Q: How does a binder cover a greasy helical surface that has charged residues along its rim and a loop with exposed backbone at one end? That is the problem posed by this site on a DUF721 domain-containing protein from a Lentimicrobiaceae bacterium.

The target is: MNEDGYTLAELINEFYRRHNRESSLDEMKIIESWKSVVGGFIAAHTLDLRITKGILYVKVDADSLRNELMYSKSILLRNINRTTGTNILKDIVLI

The starting minibinder, of 82 residues, is: SAEEAKEILDDINNFTFKKTTSLESILEMMGIAEDFVNKNPGLTEDESLEIKKGILIKKFDVPEGTLRTFLKIFIRFLMFLQ

In silico complex, binder last:
């Protein structure tokens, strides 16, 4: 007797797994976590977040904030990975 | 936005697609939907849903309500990543 169904999360993971493609669910988890990782002030000054090939591109509205985040990359990467339980993010690039 | 990502993730984690529809059929529907979205980036989520729904209902024996919910969430997911 089969189980009652599939969640869409399971289906998306299986869909990408069958094509040897990385699941985009982890990317969405990373984007969703940004505010909790950096706090409300930095989140409010974040203009855009995108992930391509394991790199999180972050656009902020001030040069001083960009520099601060640049020097905090290692801590941000660690905190994002711990908060989301993901391991796909290898770098953060400020733009 | 992070808020939009949360909404999509909540829907993805809460939608259940019954096993009475074969896994292979579900994966084929997902492939058709992805191909359509990739080829038609100028359409809105609602326009993409209505066009794809019509095609998929004819091709697969799936209840319309279940198909509508599935495609709404999945298409939104695909377009968010654009």
């Amino acid at each position: 007797m089969n189980e009652d169904g599939y969640t869409l999360a399971e289906l998306i993971n299986e869909f990408y797994r069958r094509h040897n493609r990385e699941s985009s669910l982890d990317e969405m988890k990373i984007i969703e976590s940004w505010k909790s990782v950096v706090g409300g002030f930095i989140a409010a000054h974040t203009l855009d977040l995108r992930i391509t090939k394991g790199i999180l591109y972050v656009k902020v509205d001030a040069d001083s904030l960009r520099n601060e985040l640049m020097y905090s990359k290692s801590i941000l990467l660690r905190n994002i990975n711990r908060t989301t339980g993901t391991n796909i993010l290898k770098d953060i690039v400020l733009i | 936005s992070a808020e939009e990502a949360k909404e999509i993730l909540d829907d993805i984690n809460n939608f259940t697609f019954k096993k009475t529809t074969s896994l292979e059929s579900i994966l084929e529907m997902m492939g058709i939907a992805e191909d359509f979205v990739n080829k038609n980036p100028g359409l809105t989520e609602d326009e993409s849903l209505e066009i794809k729904k019509g095609i998929l209902i004819k091709k697969f024996d799936v209840p319309e309500g279940t198909l509508r919910t599935f495609l709404k969430i999945f298409i939104r997911f695909l377009m968010f990543l654009q």

A: The starting design lays three helices against the target's Leu8, Leu11, Ile12, Phe15 and Met28. A binder loop makes backbone hydrogen bonds to target Tyr6 and Leu8, and two glutamates pair with target Arg18 and Arg21. All structures and outcomes here are computed, and none has been checked by experiment.

Q: What do I12V and F74W do?

A: The modelled interface improves, and this mutant becomes the baseline. In the binder's first helix, the smaller Val12 gives up target Leu25 but hydrogen bonds through its backbone to Leu8 as well as Ala9. In the fourth helix, Trp74 keeps target Ile12 and extends its larger ring to target Phe15. Either mutation could be responsible.

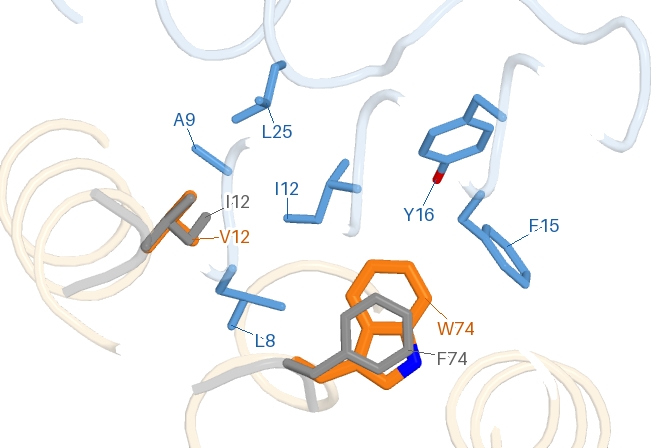
I12V and F74W near target Leu8, Ala9, Ile12 and Phe15, with old side chains gray, new ones orange and target residues blue. Dashes in these pictures mark polar contacts in a single prediction; the text goes by what most predictions agree on, which may be fewer bonds.

Q: And V12A with F17V?

A: That mutant underperforms in silico. Both positions keep their backbone hydrogen bonds, and binder Val17 still meets target Leu11. However, Ala12 no longer reaches target Ile12, and the binder's Phe15 stops nestling against target Leu8. The smaller side chains probably leave this nonpolar patch underfilled.

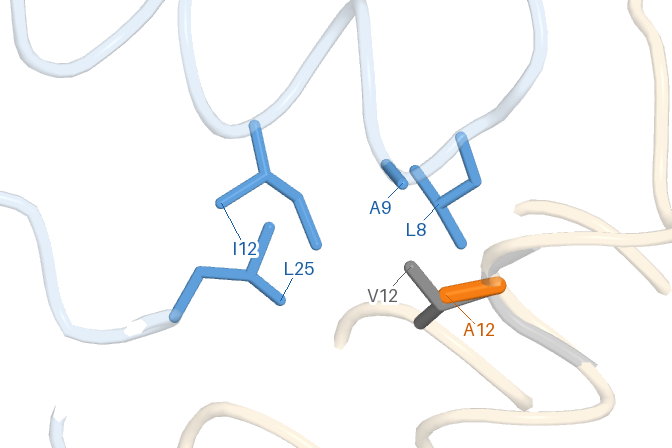
V12A beside target Leu8, Ala9, Ile12 and Leu25.

Q: What about T16Q and G31E?

A: The modelled interface is essentially unchanged, so the baseline stays. In the binder's loop, Gln16 keeps target Tyr6 and trades Gly5 for Thr7. In the second helix, Glu31 rests against target Phe15, which glycine only grazes, and hydrogen bonds to His19. The added contacts bring no evident net gain.

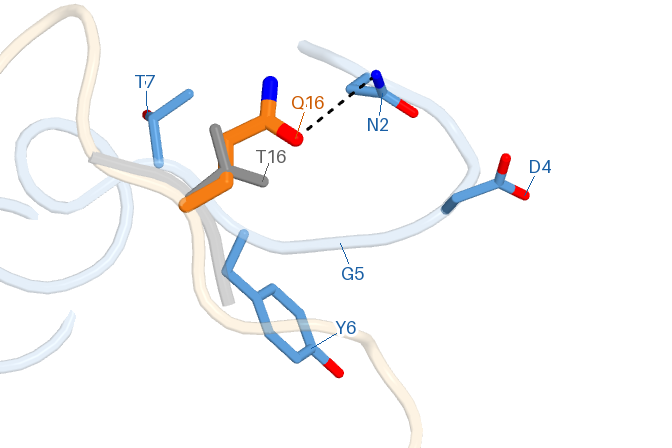
T16Q beside target Gly5, Tyr6 and Thr7.

Q: How do F17S and L23S fare?

A: They are computed to be strongly unfavorable, and the binder can no longer be placed reliably. In the baseline, binder Phe17 covers target Leu11 and bonds to the backbone of Tyr6, while binder Leu23 leans on that tyrosine. Two small polar serines presumably strip away the hydrophobic support here.

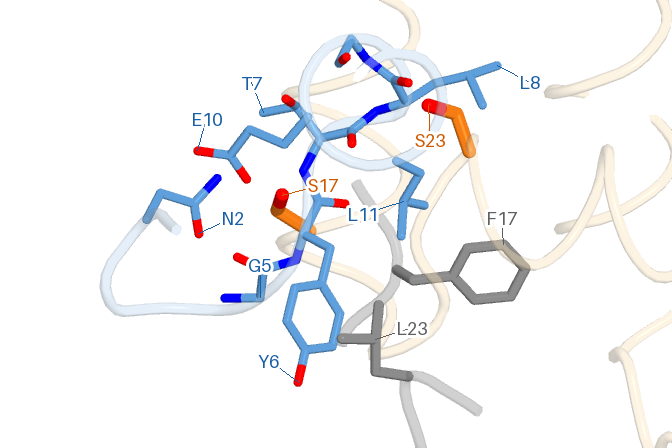
F17S and L23S overlaid on the baseline pose, near target Tyr6 and Leu11.

Q: What happens with N13L and E34W?

A: The modelled interface deteriorates. Binder position 13 only skims target Thr7 and Ala9 with either side chain. Trp34, in the second helix, lies against target Phe15 and Arg21 but cannot replace the glutamate's salt bridge to that arginine, which seems the likelier cost.

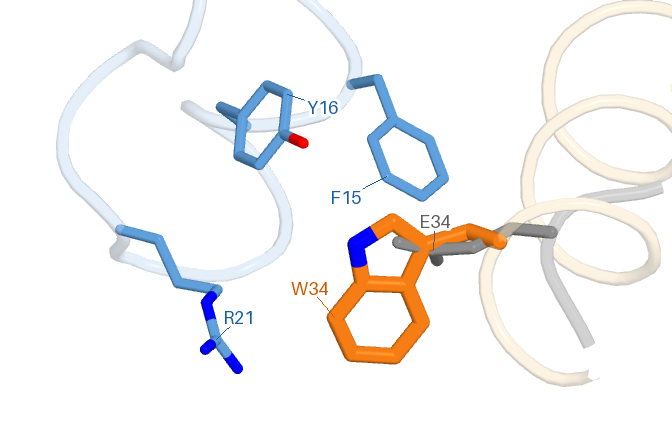
E34W beside target Phe15, Tyr16 and Arg21.

Q: And K19L with L81H?

A: This pair is computed to be unfavorable. Binder loop residue 19 shifts from target Gly5 to Tyr6, while His81, near the binder's end, retains the leucine's contacts with target Ser24 and Met28. Elsewhere, binder Phe77 gains target Tyr16, but binder Ala5 loses Met28, Ile31 and Glu32. That loosening of the first helix may matter.

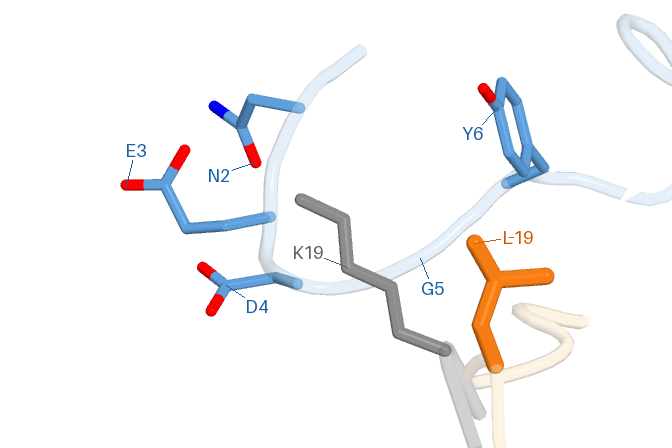
K19L beside the target loop from Asn2 to Tyr6.

Q: What comes of F15D and K18E?

A: The mutant underperforms badly in silico, with no dependable bound arrangement. The binder's Phe15 normally covers target Leu8 and hydrogen bonds to its backbone, whereas Lys18 hardly reaches target Asp4 and Gly5. Aspartate would put a charge against leucine, and glutamate might be repelled by the acidic target loop.

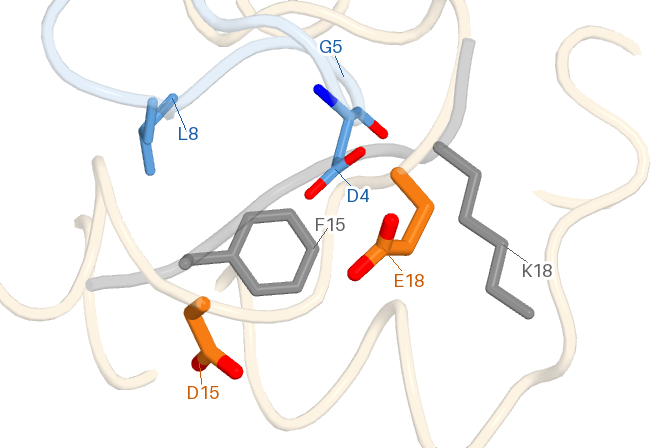
F15D and K18E overlaid on the baseline pose, near target Asp4, Gly5 and Leu8.

Q: How about A5M and G31S?

A: The modelled interface improves greatly, and both mutations join the baseline. Binder Met5 meets the same target residues as alanine, Met28, Ile31 and Glu32, but its long, flexible side chain plausibly fills the space more fully. Ser31, like glycine, only brushes target Phe15, so Met5 is the likelier contributor, though it is not tested alone. Binder Val12 also gains target Leu25, while binder Ile8 and Leu81 lose Met28 and Phe80 loses Ile31.

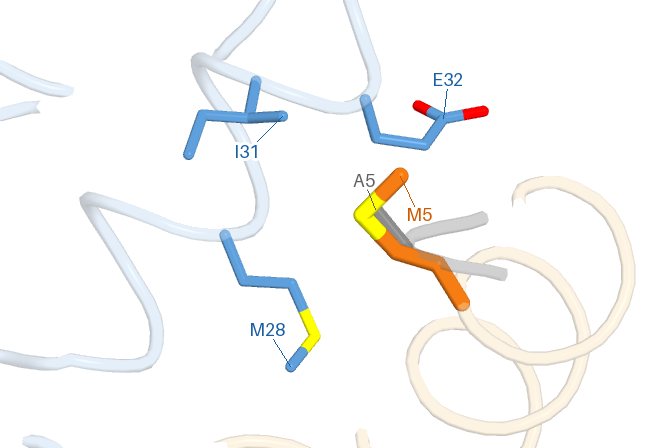
A5M beside target Met28, Ile31 and Glu32.

Q: What do L9Y and L81N give?

A: They are computed to be highly unfavorable. Binder Tyr9 keeps target Met28, Lys29 and Glu32 and adds Leu25, which binder Val12 loses. Asn81 adds a hydrogen bond to target Ser24. The bulky tyrosine may crowd the first helix, but the contacts do not explain so large a setback.

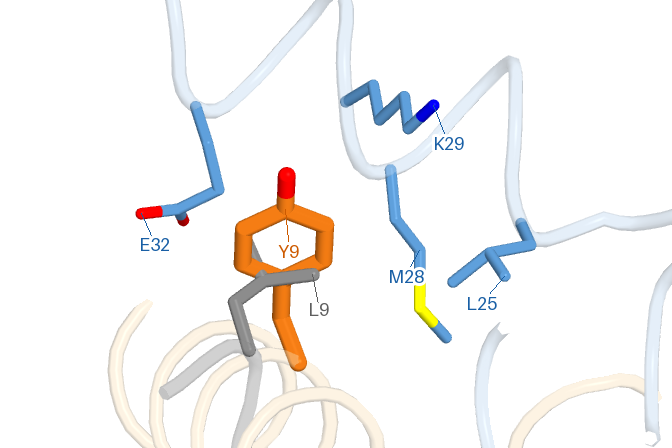
L9Y beside target Leu25, Met28, Lys29 and Glu32.

Q: And W74F with L81S?

A: This mutant performs about the same in silico and is not carried forward. Binder Phe74 holds target Ile12 but loses Phe15, Ser81 largely withdraws from target Ser24, and binder Phe77 picks up Tyr16. Neither the tryptophan nor the leucine appears essential in this background.

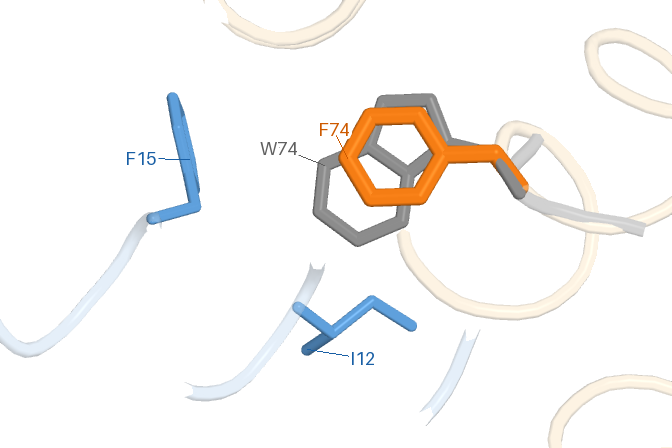
W74F beside target Ile12 and Phe15.

Q: What is the effect of E24Q and E34R?

A: The modelled interface deteriorates. Binder Gln24 loses the salt bridge to target Arg18 and finds no lasting partner. Arg34 stays against target Phe15 but no longer pairs with Arg21. This positively charged edge of the target seems to prefer acidic partners.

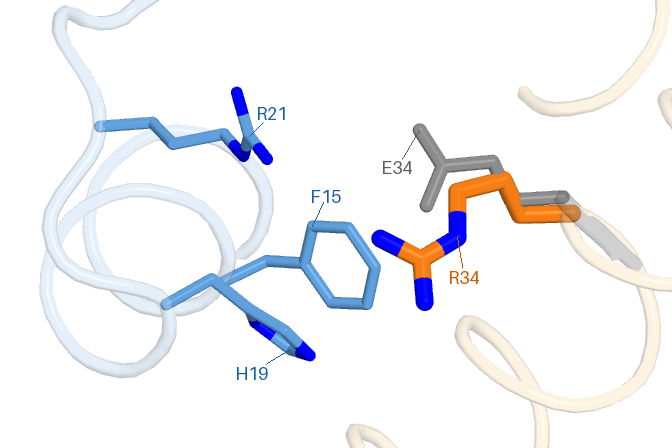
E34R beside target Phe15, His19 and Arg21.

Q: How do F15L and E24Y turn out?

A: They underperform by a wide margin in silico, leaving the binder's position uncertain. The mutations remove the binder's aromatic ring at target Leu8 and its negative charge at target Arg18. Leucine may be the wrong shape despite being hydrophobic, but its effect cannot be separated from the lost salt bridge.

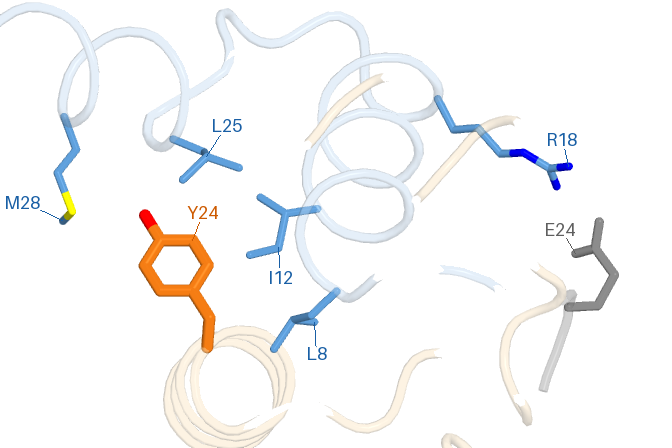
E24Y overlaid on the baseline pose, with target Arg18 among the residues drawn.

Q: What about K19N and F77V?

A: The modelled interface deteriorates sharply, and no trustworthy complex emerges. In the baseline, binder Lys19 runs along target Asp4, Gly5 and Tyr6, with a backbone hydrogen bond to Asp4. Binder Phe77, in the fourth helix, spans target Ile12, Ser24, Leu25 and Met28. Valine is probably too short to bridge them, though the loop mutation may contribute.

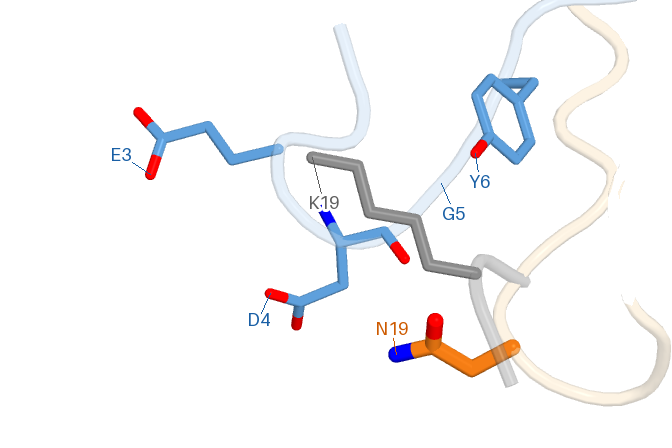
K19N overlaid on the baseline pose, near target Glu3, Asp4, Gly5 and Tyr6.

Q: And V12D with F15G?

A: The combination is computed to be severely unfavorable, with no convincing placement on the target. Binder Val12 ordinarily sits among target Leu8, Ala9, Ile12 and Leu25, where burying a carboxylate should be costly. Glycine at binder position 15 removes the ring over Leu8 and may slacken the loop.

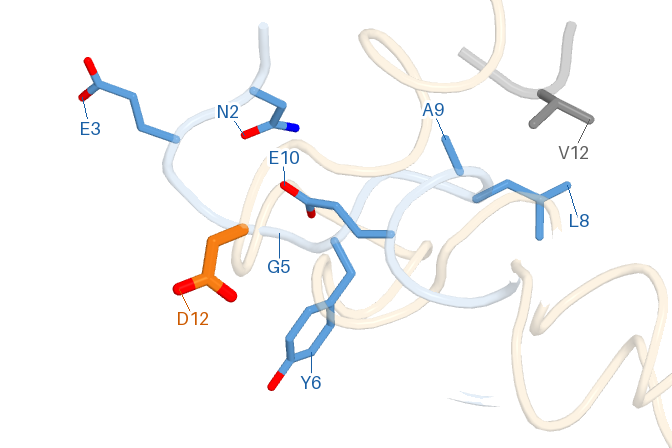
V12D overlaid on the baseline pose, near target Leu8 and Ala9.

Q: What happens with N13Q and M30Q?

A: This mutant outperforms the baseline in silico and replaces it. Binder Gln13 remains at the fringe of target Thr7, Ala9 and Lys29. In the second helix, Gln30 keeps target Phe15 but gives up the methionine's contacts with Leu11 and Ile12. Meanwhile, binder Leu23 gains target Met1 and Phe77 gains Tyr16. A small repositioning may help, but the local contacts offer no clear explanation.

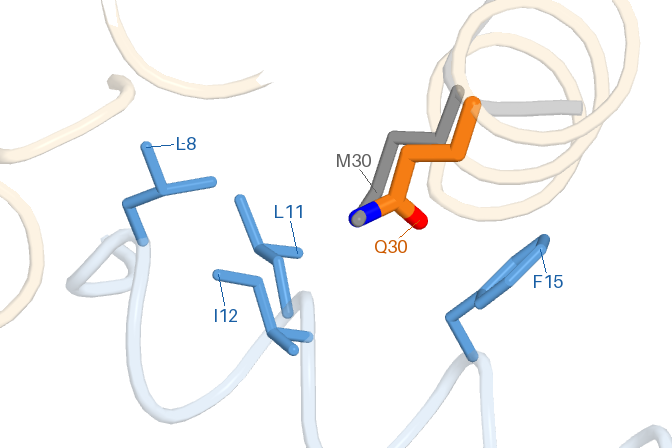
M30Q beside target Leu8, Leu11, Ile12 and Phe15.

Q: How do F70K and F77Y fare?

A: The modelled interface deteriorates greatly, and the binding geometry becomes unreliable. In the baseline, binder Phe70 covers target Leu8, and Phe77 fits among target Ile12, Tyr16, Ser24, Leu25 and Met28. A charge and an added hydroxyl probably suit these largely nonpolar surroundings poorly, though either could dominate.

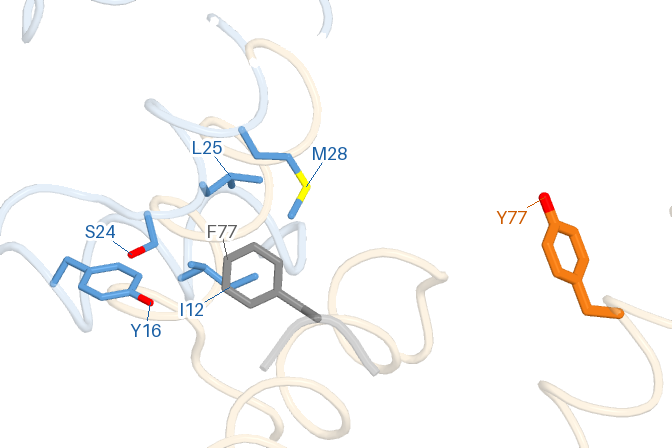
F77Y overlaid on the baseline pose, near target Ile12, Tyr16, Ser24, Leu25 and Met28.

Q: What do F17Y and D61N do?

A: They are computed to be unfavorable. Binder Tyr17 preserves the backbone bond to target Tyr6 and the contact with Leu11, and loop position 61 has no persistent target partner either way. Nearby, binder Lys19, Leu23 and Ile26 lose target Glu3, Met1 and Tyr6, respectively. The hydroxyl may disturb how the target's N-terminal loop settles.

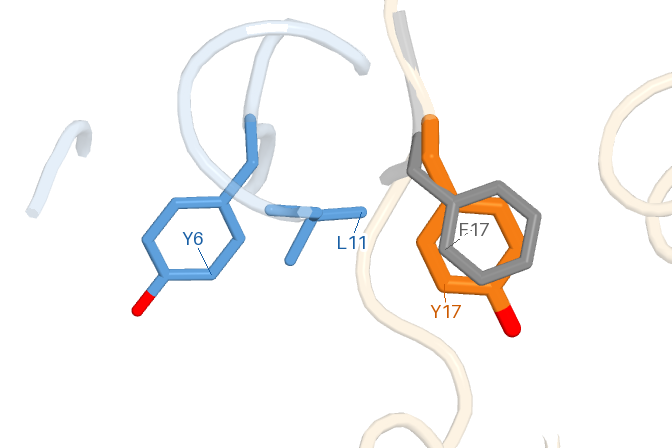
F17Y beside target Tyr6 and Leu11.

Q: Where does that leave the design?

A: The best design carries A5M, I12V, N13Q, M30Q, G31S and F74W, and it far outperforms the start in silico, with a confidently predicted interface.

Its sequence is: SAEEMKEILDDVQNFTFKKTTSLESILEMQSIAEDFVNKNPGLTEDESLEIKKGILIKKFDVPEGTLRTFLKIWIRFLMFLQ

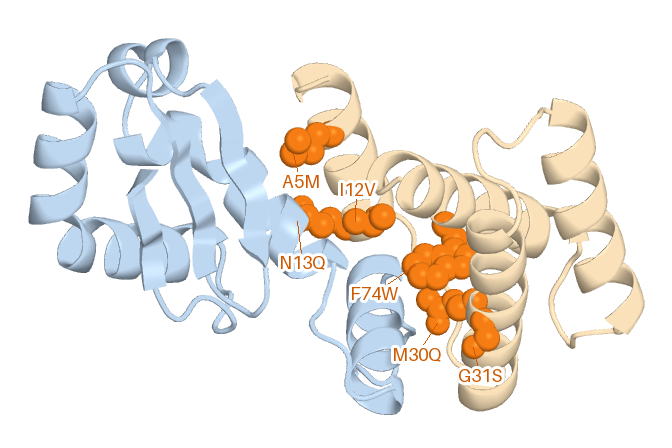
The final complex, with the target pale blue, the binder pale orange and side chains that differ from the start as orange spheres.

Q: What does this target want from a binder?

A: The predictions favor a closely fitted hydrophobic face. On the binder, that means Met5 and Leu9 against target Met28, a compact branched Val12 beside target Leu8 and Ile12, and phenylalanines at 70 and 77. They also favor Phe15 and Phe17 in the binder's loop, covering target leucines while their backbones make hydrogen bonds, and Glu24 and Glu34 opposite the target's arginines. Binder position 74 accepts either phenylalanine or tryptophan, and polar residues can be accommodated at 30, 31 and, as serine, 81.

Because the mutations come in pairs, these individual preferences are inferences. The models argue against shrinking those four phenylalanines or making them polar, putting charge near target Leu8, and giving up the salt bridges. Extra contacts alone do not reliably improve predicted binding.